# Substitutions in an antibody Fv against ribosomal protein bS6

The target is small ribosomal subunit protein bS6 from Flavobacteriales.

Target sequence: MSHYESMFILNPALSEPQVKDAIKKYEDFLKSKGCNIVDVENWGLKKLAYKIQNKLSGFYALIDFEFDGSYENIINLYETELKRDERVMRYLNVSLDKDANAWAVKRRNKLKKEKL

Starting heavy and light chains, each numbered sequentially: VH: DVQLQESGPSLVKPSQTLSLTCSVTGDVSSIYALSWIRKFPGNRLEYMGYVTRSGKTYYNPSLKSRISITRDTSKNQYYLDLNSVTTEDTATYYCANHALGYWGQGTLVTVSA VL: DIVLTQSPATLSVTPGNSVSLSCRASQSVLGAVHWYQQKSHESPRLLIKAASTLMSGIPSRFSGSGSGTDFTLSINSVETEDFGMYFCQQYYSRLSTFGGGTKLEIK

Predicted structure:
């Protein structure tokens, strides 16, 4: 059983309904592939540490999910969808084990504390 | 290769708290979230809720304030408390990983005066 | 709250014949349905994930299909070890729900 944390940054020009639609698209994509969603977090608009696509901010979202590891192509398909989506400026998908999960919790807490 | 096993009392009186333990052995690191499910007489399954590795909980609204799911990571144990039980809470209780691919063997709890 | 309705409640079959079990959702769950087998005094066993994906170690006589609201578990040429309860589960919601089950029994 594999456990992933998917964090992605959306274009700051999106409206709040458009952000919710983007998050729902990826949540539904993962469910359609047999992934079980553990948690979904909408962190809202955040200042970027550096410019991405000439932007200084972006909407951060996190999807925490599990799946049977026998589906090794799921992450490739998911990343292909993220790459093709013009609303997505950046993404990072991390497989978690015991130590990586603790690191991911720390990283999430640090990102939540940063101001825009 | 992970094993889940439920333990606790098989008989509980009405109005008491039902308390169960799920013990995880083997590949304990593969459990990132743990679910509790029960099967009533008559074969109806009810998903009760789950707790994540970080301690975040999600509960079935039908159980509202009666349910508590907790964990002790140092012992690789997860706990179910169900308050104010009635005879309608008589069921076989299972723990399982969040994806429901690995289940304990289940424990029958009878609520009777 | 997403209700799953399984039919029939009981299905009597002679070994060697084929059967189909129905699961209907009260709203679209896309493809987010799992199928379980449970024999007497055993825990549920995951057979089919994501409507149609057969789990490792499950005989190829089992198959699943459907999307949206209508889902089917098919067993081609039922064997004696297949008798028991079958449940569908939607995992579209974070808090899953289960169907009422179909009992597969010898005719």
């Amino acid at each position: 059983m594999s456990h992933y944390e998917s964090m992605f940054i959306l274009n700051p020009a999106l409206s709040e309904p458009q952000v919710k639609d983007a998050i729902k698209k990826y949540e539904d994509f993962l469910k359609s592939k047999g992934c079980n969603i553990v948690d979904v977090e909408n962190w809202g608009l955040k200042k970027l540490a550096y410019k991405i696509q000439n932007k200084l901010s972006g909407f951060y979202a996190l999807i925490d999910f599990e799946f049977d590891g026998s589906y090794e192509n799921i992450i490739n398909l998911y990343e292909t969808e993220l790459k093709r989506d013009e609303r997505v400026m950046r993404y990072l998908n991390v497989s978690l084990d015991k130590d990586a999960n603790a690191w991911a919790v720390k990283r999430r807490n640090k990102l939540k504390k940063e101001k825009l | 290769d992970v094993q889940l096993q439920e333990s606790g009392p098989s008989l509980v009186k009405p109005s008491q708290t039902l308390s169960l333990t799920c013990s995880v052995t083997g590949d304990v690191s593969s459990i990132y979230a743990l679910s509790w499910i029960r099967k009533f007489p008559g074969n109806r399954l009810e998903y009760m809720g789950y707790v994540t590795r970080s301690g975040k909980t999600y509960y079935n609204p039908s159980l509202k304030s009666r349910i508590s799911i907790t964990r002790d990571t140092s012992k690789n144990q997860y706990y179910l408390d169900l308050n104010s039980v009635t005879t309608e809470d008589t069921a076989t209780y299972y723990c399982a990983n969040h994806a429901l691919g690995y289940w304990g063997q289940g424990t029958l709890v009878t609520v009777s005066a | 709250d997403i209700v799953l309705t399984q039919s029939p409640a009981t299905l009597s079959v002679t070994p060697g014949n084929s059967v189909s079990l129905s699961c209907r959702a009260s709203q679209s769950v896309l493809g987010a349905v799992h199928w379980y087998q449970q024999k007497s005094h055993e825990s549920p066993r995951l057979l089919i994930k994501a409507a149609s994906t057969l789990m490792s170690g499950i005989p190829s006589r089992f198959s699943g299909s459907g999307s949206g609201t209508d889902f089917t578990l098919s067993i081609n040429s039922v064997e004696t070890e297949d008798f028991g309860m079958y449940f569908c589960q939607q995992y579209y919601s974070r808090l899953s729900t289960f169907g009422g089950g179909t009992k597969l029994e010898i005719k």

Nothing here rests on binding measurements; every structure and outcome is predicted.

Mutant 1. Q: Is there any binding benefit from heavy Tyr32 to Lys with heavy His98 to Ala? A: None; the pair is a large predicted liability. In the starting design, Tyr32 in CDR-H1 rests against target His3 and Leu96, while His98 in CDR-H3 touches target Val38 and hydrogen-bonds to the Ile37 backbone. Alanine cannot supply that bond, but without a reliable model of this complex the cause is uncertain.

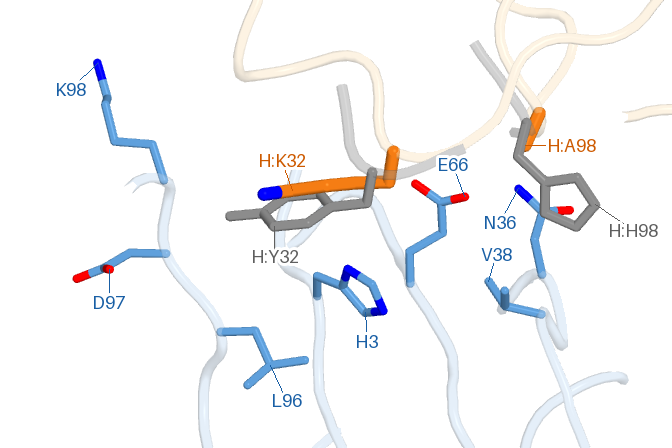
Heavy Tyr32 to Lys and His98 to Ala near target His3, Val38 and Leu96, with old side chains gray, new ones orange and target residues blue. Each close-up shows one of several predicted models, with close polar atoms joined by dashes; a bond that most other predictions lack is treated as absent in the text.

Mutant 2. Q: What verdict would you give light Lys49 to Tyr with light Tyr91 to Leu? A: Very unfavourable; predicted binding drops sharply, leaving no dependable placement. Framework Lys49 only grazes target Asp68, whereas Tyr91 in CDR-L3 lies over target Lys31 and Gly34 through Asn36, bonding to the Lys31 and Gly34 backbones. Losing its ring and hydroxyl seems the likelier cause.

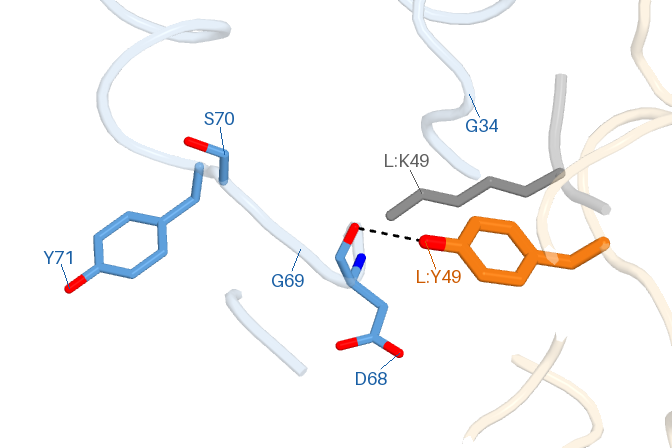
Light Lys49 to Tyr near target Asp68 and Tyr71.

Mutant 3. Q: Tell me plainly, does heavy Tyr32 to Ala with heavy Gly101 to Gln help or harm? A: It helps predicted binding and becomes the current lead. Ala32 keeps target His3 but releases Leu96, and Gln101 in CDR-H3 brushes target Met1. Heavy Ala99 trades its Met1 contact for a backbone hydrogen bond to target Glu66. Removing the bulky ring may let the loops settle, though either substitution could be responsible.

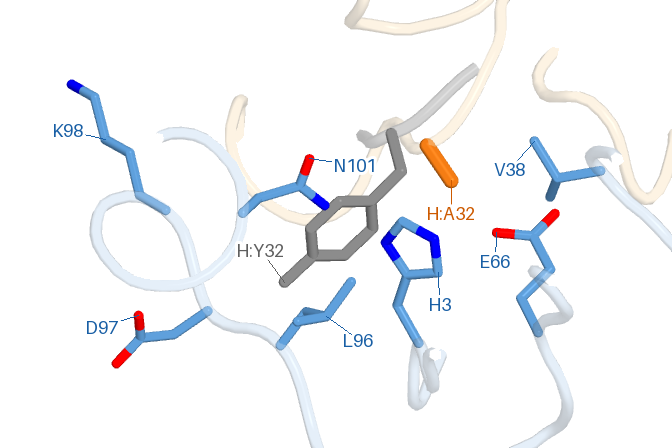
Heavy Tyr32 to Ala near target His3, Glu66 and Leu96.

Mutant 4. Q: Any benefit from heavy Ala33 to Trp with heavy Tyr50 to Phe? A: None; predicted binding is far worse, and no trustworthy complex emerges. Phenylalanine lacks the hydroxyl that links Tyr50 in CDR-H2 to the target Val38 backbone. Tryptophan may also crowd the spot where Ala33 skims that valine.

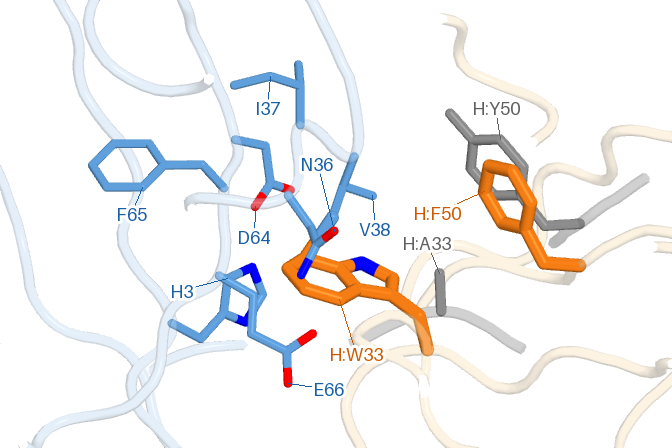
Heavy Ala33 to Trp and Tyr50 to Phe near target Ile37 and Val38.

Mutant 5. Q: What is your verdict on heavy Thr52 to Arg with light Tyr91 to Phe? A: Strongly unfavourable; computed binding falls steeply and the new contacts cannot be assigned. Thr52 in CDR-H2 sits against target Val38, where a long, charged arginine may fit poorly. Phe91 keeps the ring but cannot hydrogen-bond to the target Lys31 backbone.

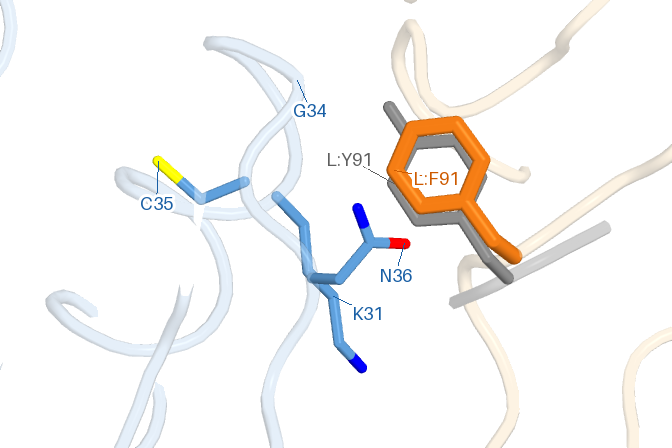
Light Tyr91 to Phe near target Lys31 and Gly34.

Mutant 6. Q: Does heavy Tyr58 to Ala with light Arg94 to Asn help or harm? A: It harms predicted binding. Target Asp39 accepts a hydrogen bond from Tyr58 in CDR-H2 and forms a salt bridge with Arg94 in CDR-L3. Neither shorter replacement holds onto the target, and heavy Tyr50 loses its bond too. This carboxylate appears to need partners with reach.

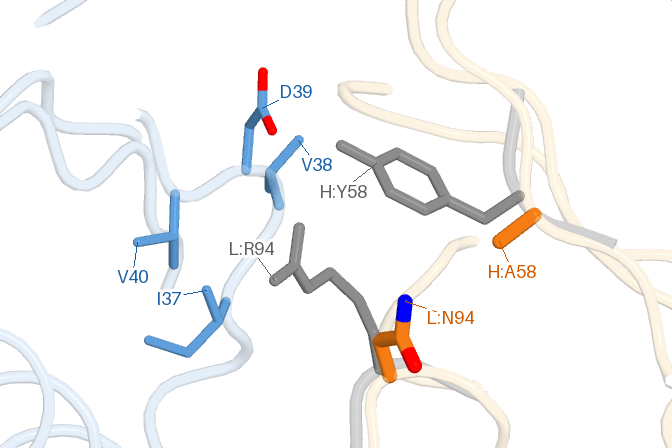
Light Arg94 to Asn and heavy Tyr58 to Ala near target Asp39 and Val40.

Mutant 7. Q: Does binding benefit from heavy Ser54 to Tyr with heavy Asn97 to Gln? A: No benefit and no harm are predicted, so the current lead stays. Tyr54 in CDR-H2 keeps serine's contact with target Val105 and adds a hydrogen bond to Arg108. Heavy position 97 in CDR-H3 still only grazes target Met1. Extra contacts do not necessarily improve a design.

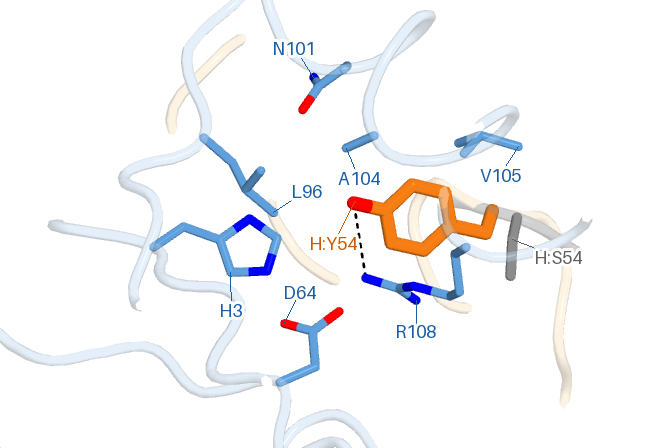
Heavy Ser54 to Tyr near target Val105 and Arg108.

Mutant 8. Q: How would you judge light Ala50 to Ser with light Tyr91 to Val? A: Unfavourable; modelled binding goes down. Position 50 in CDR-L2 brushes target Gly34 either way, but Val91 gives up tyrosine's hold on target Lys31 and Gly34. The salt bridge from light Arg94 to target Asp39 also disappears, suggesting that CDR-L3 loosens more widely.

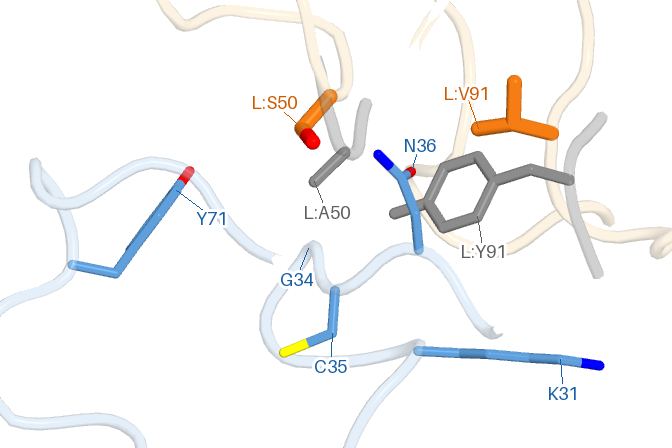
Light Tyr91 to Val and Ala50 to Ser near target Lys31 and Gly34.

Mutant 9. Q: Plainly, does light His34 to Lys with light Tyr92 to Lys help or harm? A: It harms, by prediction. Lys34 in CDR-L1 gains a hydrogen bond to target Asn36. Lys92 in CDR-L3 replaces tyrosine's hydrogen bonds to target Lys24 and Asp28 with a salt bridge to Asp28, but brings its positive charge close to Lys24. That repulsion may outweigh the gains.

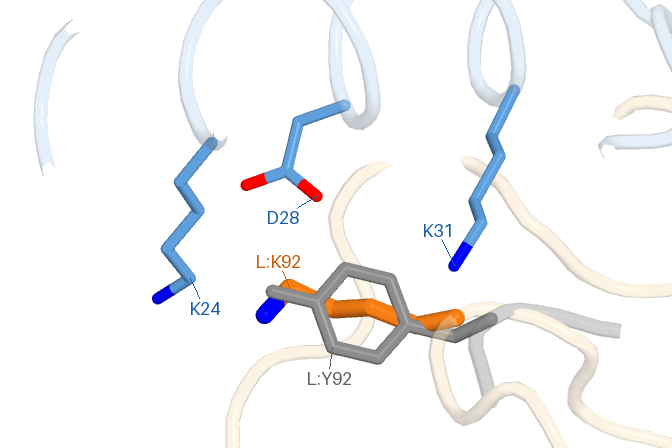
Light Tyr92 to Lys near target Lys24, Asp28 and Lys31.

Mutant 10. Q: Any benefit from heavy Arg53 to Leu with light Leu30 to His? A: None; it is a predicted liability. Leu53 in CDR-H2 still meets target Asn101, but His30 in CDR-L1 loses leucine's packing against target Asp28. Light Tyr91 and Tyr92 shed hydrogen bonds to target Lys31 and Lys24 respectively, suggesting a poorer fit along that helix.

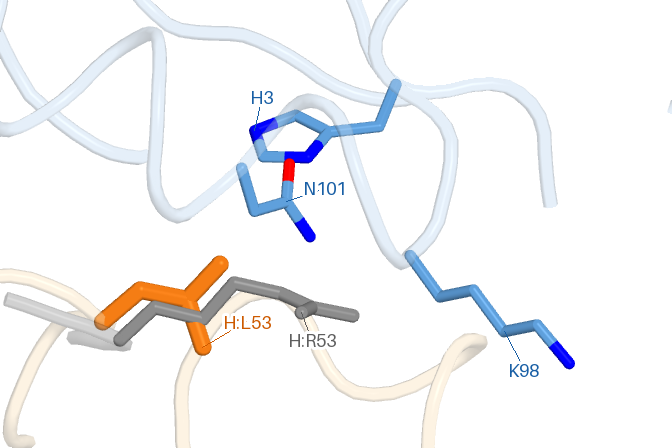
Heavy Arg53 to Leu near target Lys98 and Asn101.

Mutant 11. Q: What verdict fits heavy Lys56 to Ile with light Leu30 to Arg? A: Very unfavourable; predicted binding plunges, with no credible bound arrangement. Isoleucine cannot reproduce the salt bridge from Lys56 in CDR-H2 to target Asp39. Arg30 might seem a match for target Asp28, but it does not rescue the pair.

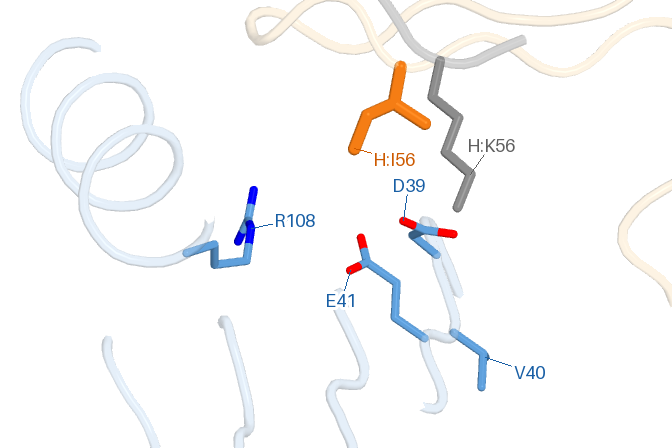
Heavy Lys56 to Ile near target Asp39 and Glu41.

Mutant 12. Q: Does heavy Asn97 to Asp with light Ala32 to Ile help or harm? A: It harms computed binding. Asp97 loses a faint contact with target Met1, while Ile32 in CDR-L1 presses on target Lys31, which alanine only skims. Light Tyr92 loses its bond to target Asp28, and light Arg94 switches from target Asp39 to Glu27. The added bulk may displace CDR-L3.

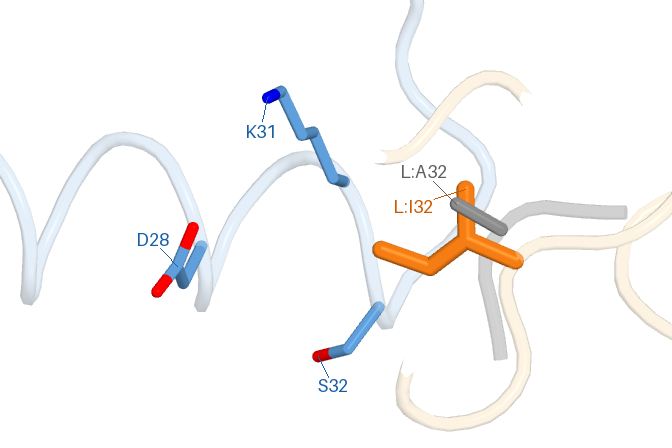
Light Ala32 to Ile near target Asp28, Lys31 and Ser32.

Mutant 13. Q: Is anything gained from heavy Ala32 to Tyr with heavy Lys56 to Arg? A: No; it is a predicted liability. Arg56 keeps the salt bridge to target Asp39 and adds Glu41. The restored Tyr32 reaches target Asn101, but heavy Arg53 loses that contact and heavy Ala99 loses its bond to target Glu66. Together with mutant 3, this suggests that heavy position 32 is better small.

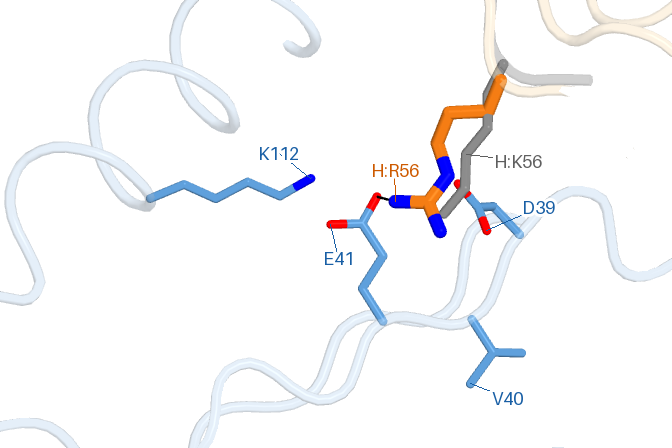
Heavy Lys56 to Arg near target Asp39 and Glu41.

Mutant 14. Q: What is your verdict on light Leu30 to Ile with light Gly31 to Ser? A: Favourable; predicted binding goes up, and this becomes the current lead. Ile30 keeps target Asp28 and also reaches Ser32, which light Ser31 now brushes where glycine made no lasting contact. A closer fit of CDR-L1 to the helix may outweigh the lost bond from light Tyr92 to target Lys24.

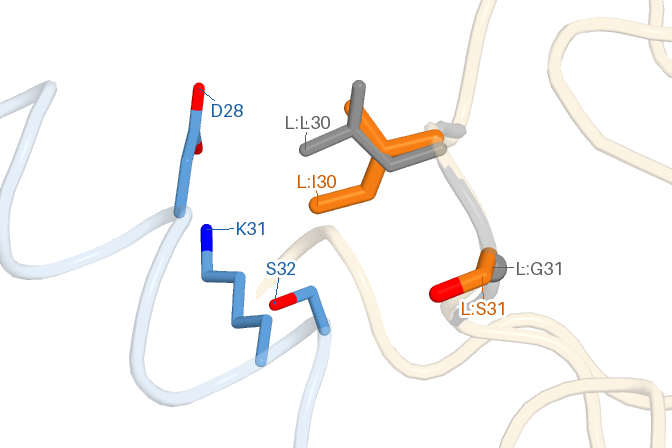
Light Leu30 to Ile and Gly31 to Ser near target Asp28 and Ser32.

Mutant 15. Q: Tell me plainly, does heavy Arg53 to Asp with heavy Ala99 to Val help or harm? A: It harms predicted binding. In the current lead, Arg53 bonds to the target Asp97 backbone and lies along Lys98 and Asn101; the shorter aspartate engages only Asn101. Val99 in CDR-H3 touches target Met1, Asn36 and Glu66 but forfeits the backbone bond to Glu66, apparently a poor trade.

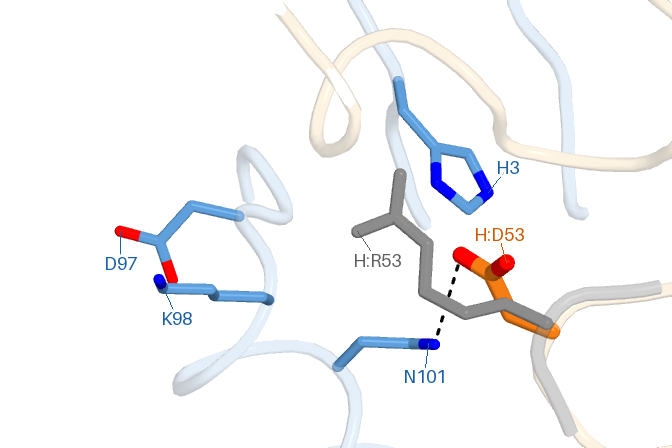
Heavy Arg53 to Asp near target Asp97, Lys98 and Asn101.

Mutant 16. Q: Any benefit from light Ser31 to Asn with light Tyr91 to His? A: None; modelled binding declines. Asn31 gains a hydrogen bond to the target Ser32 backbone, but His91 abandons target Lys31 and Gly34 and merely grazes Asn36. Histidine probably lacks tyrosine's reach.

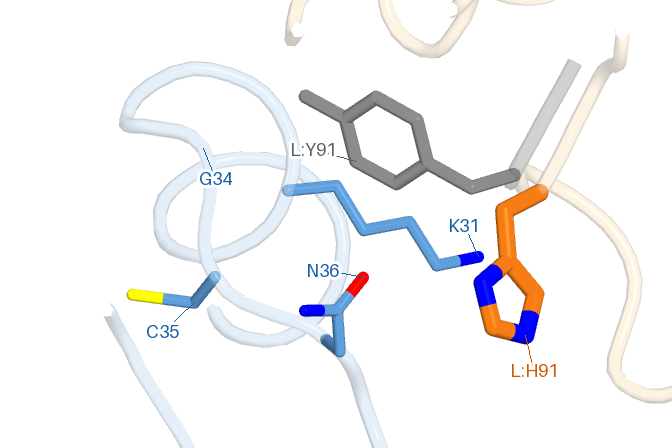
Light Tyr91 to His near target Lys31, Gly34 and Asn36.

The best design is mutant 14, predicted to bind far better than the start. It carries heavy Tyr32 to Ala, heavy Gly101 to Gln, light Leu30 to Ile and light Gly31 to Ser.

Final sequence: VH: DVQLQESGPSLVKPSQTLSLTCSVTGDVSSIAALSWIRKFPGNRLEYMGYVTRSGKTYYNPSLKSRISITRDTSKNQYYLDLNSVTTEDTATYYCANHALQYWGQGTLVTVSA VL: DIVLTQSPATLSVTPGNSVSLSCRASQSVISAVHWYQQKSHESPRLLIKAASTLMSGIPSRFSGSGSGTDFTLSINSVETEDFGMYFCQQYYSRLSTFGGGTKLEIK

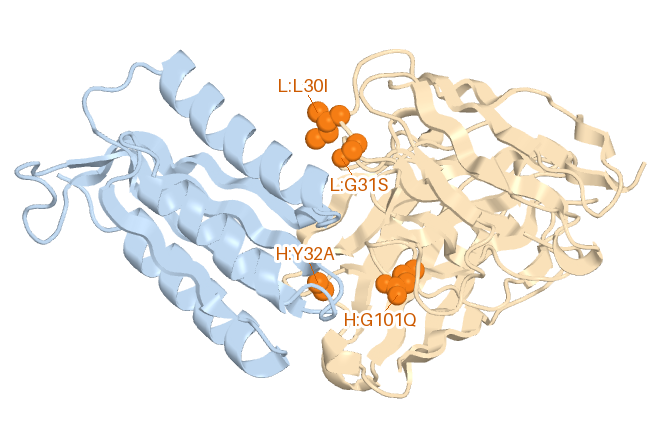
The final complex, with the target pale blue, the binder pale orange and side chains that differ from the start as orange spheres.

The predictions favour a binder that grips the target strand from Ile37 to Asp39. Heavy Tyr50 and His98 supply hydrogen bonds to its backbone, and compact heavy Thr52 covers target Val38. Heavy Tyr58 joins the positive heavy Lys56 and light Arg94 around target Asp39.

Along the target helix bearing Asp28 and Lys31, they favour tyrosines at light 91 and 92, a branched hydrophobic residue at light 30, and small residues at light 31 and 32. Elsewhere they favour alanines at heavy 32 and 99, near target Glu66, and a long arginine at heavy 53.

Because substitutions come in pairs, each preference is an inference. On that basis, the predictions argue against removing the bonding tyrosines' hydroxyls, shortening the partners of target Asp39, placing positive charge beside target Lys24, or adding bulk at the cost of existing hydrogen bonds.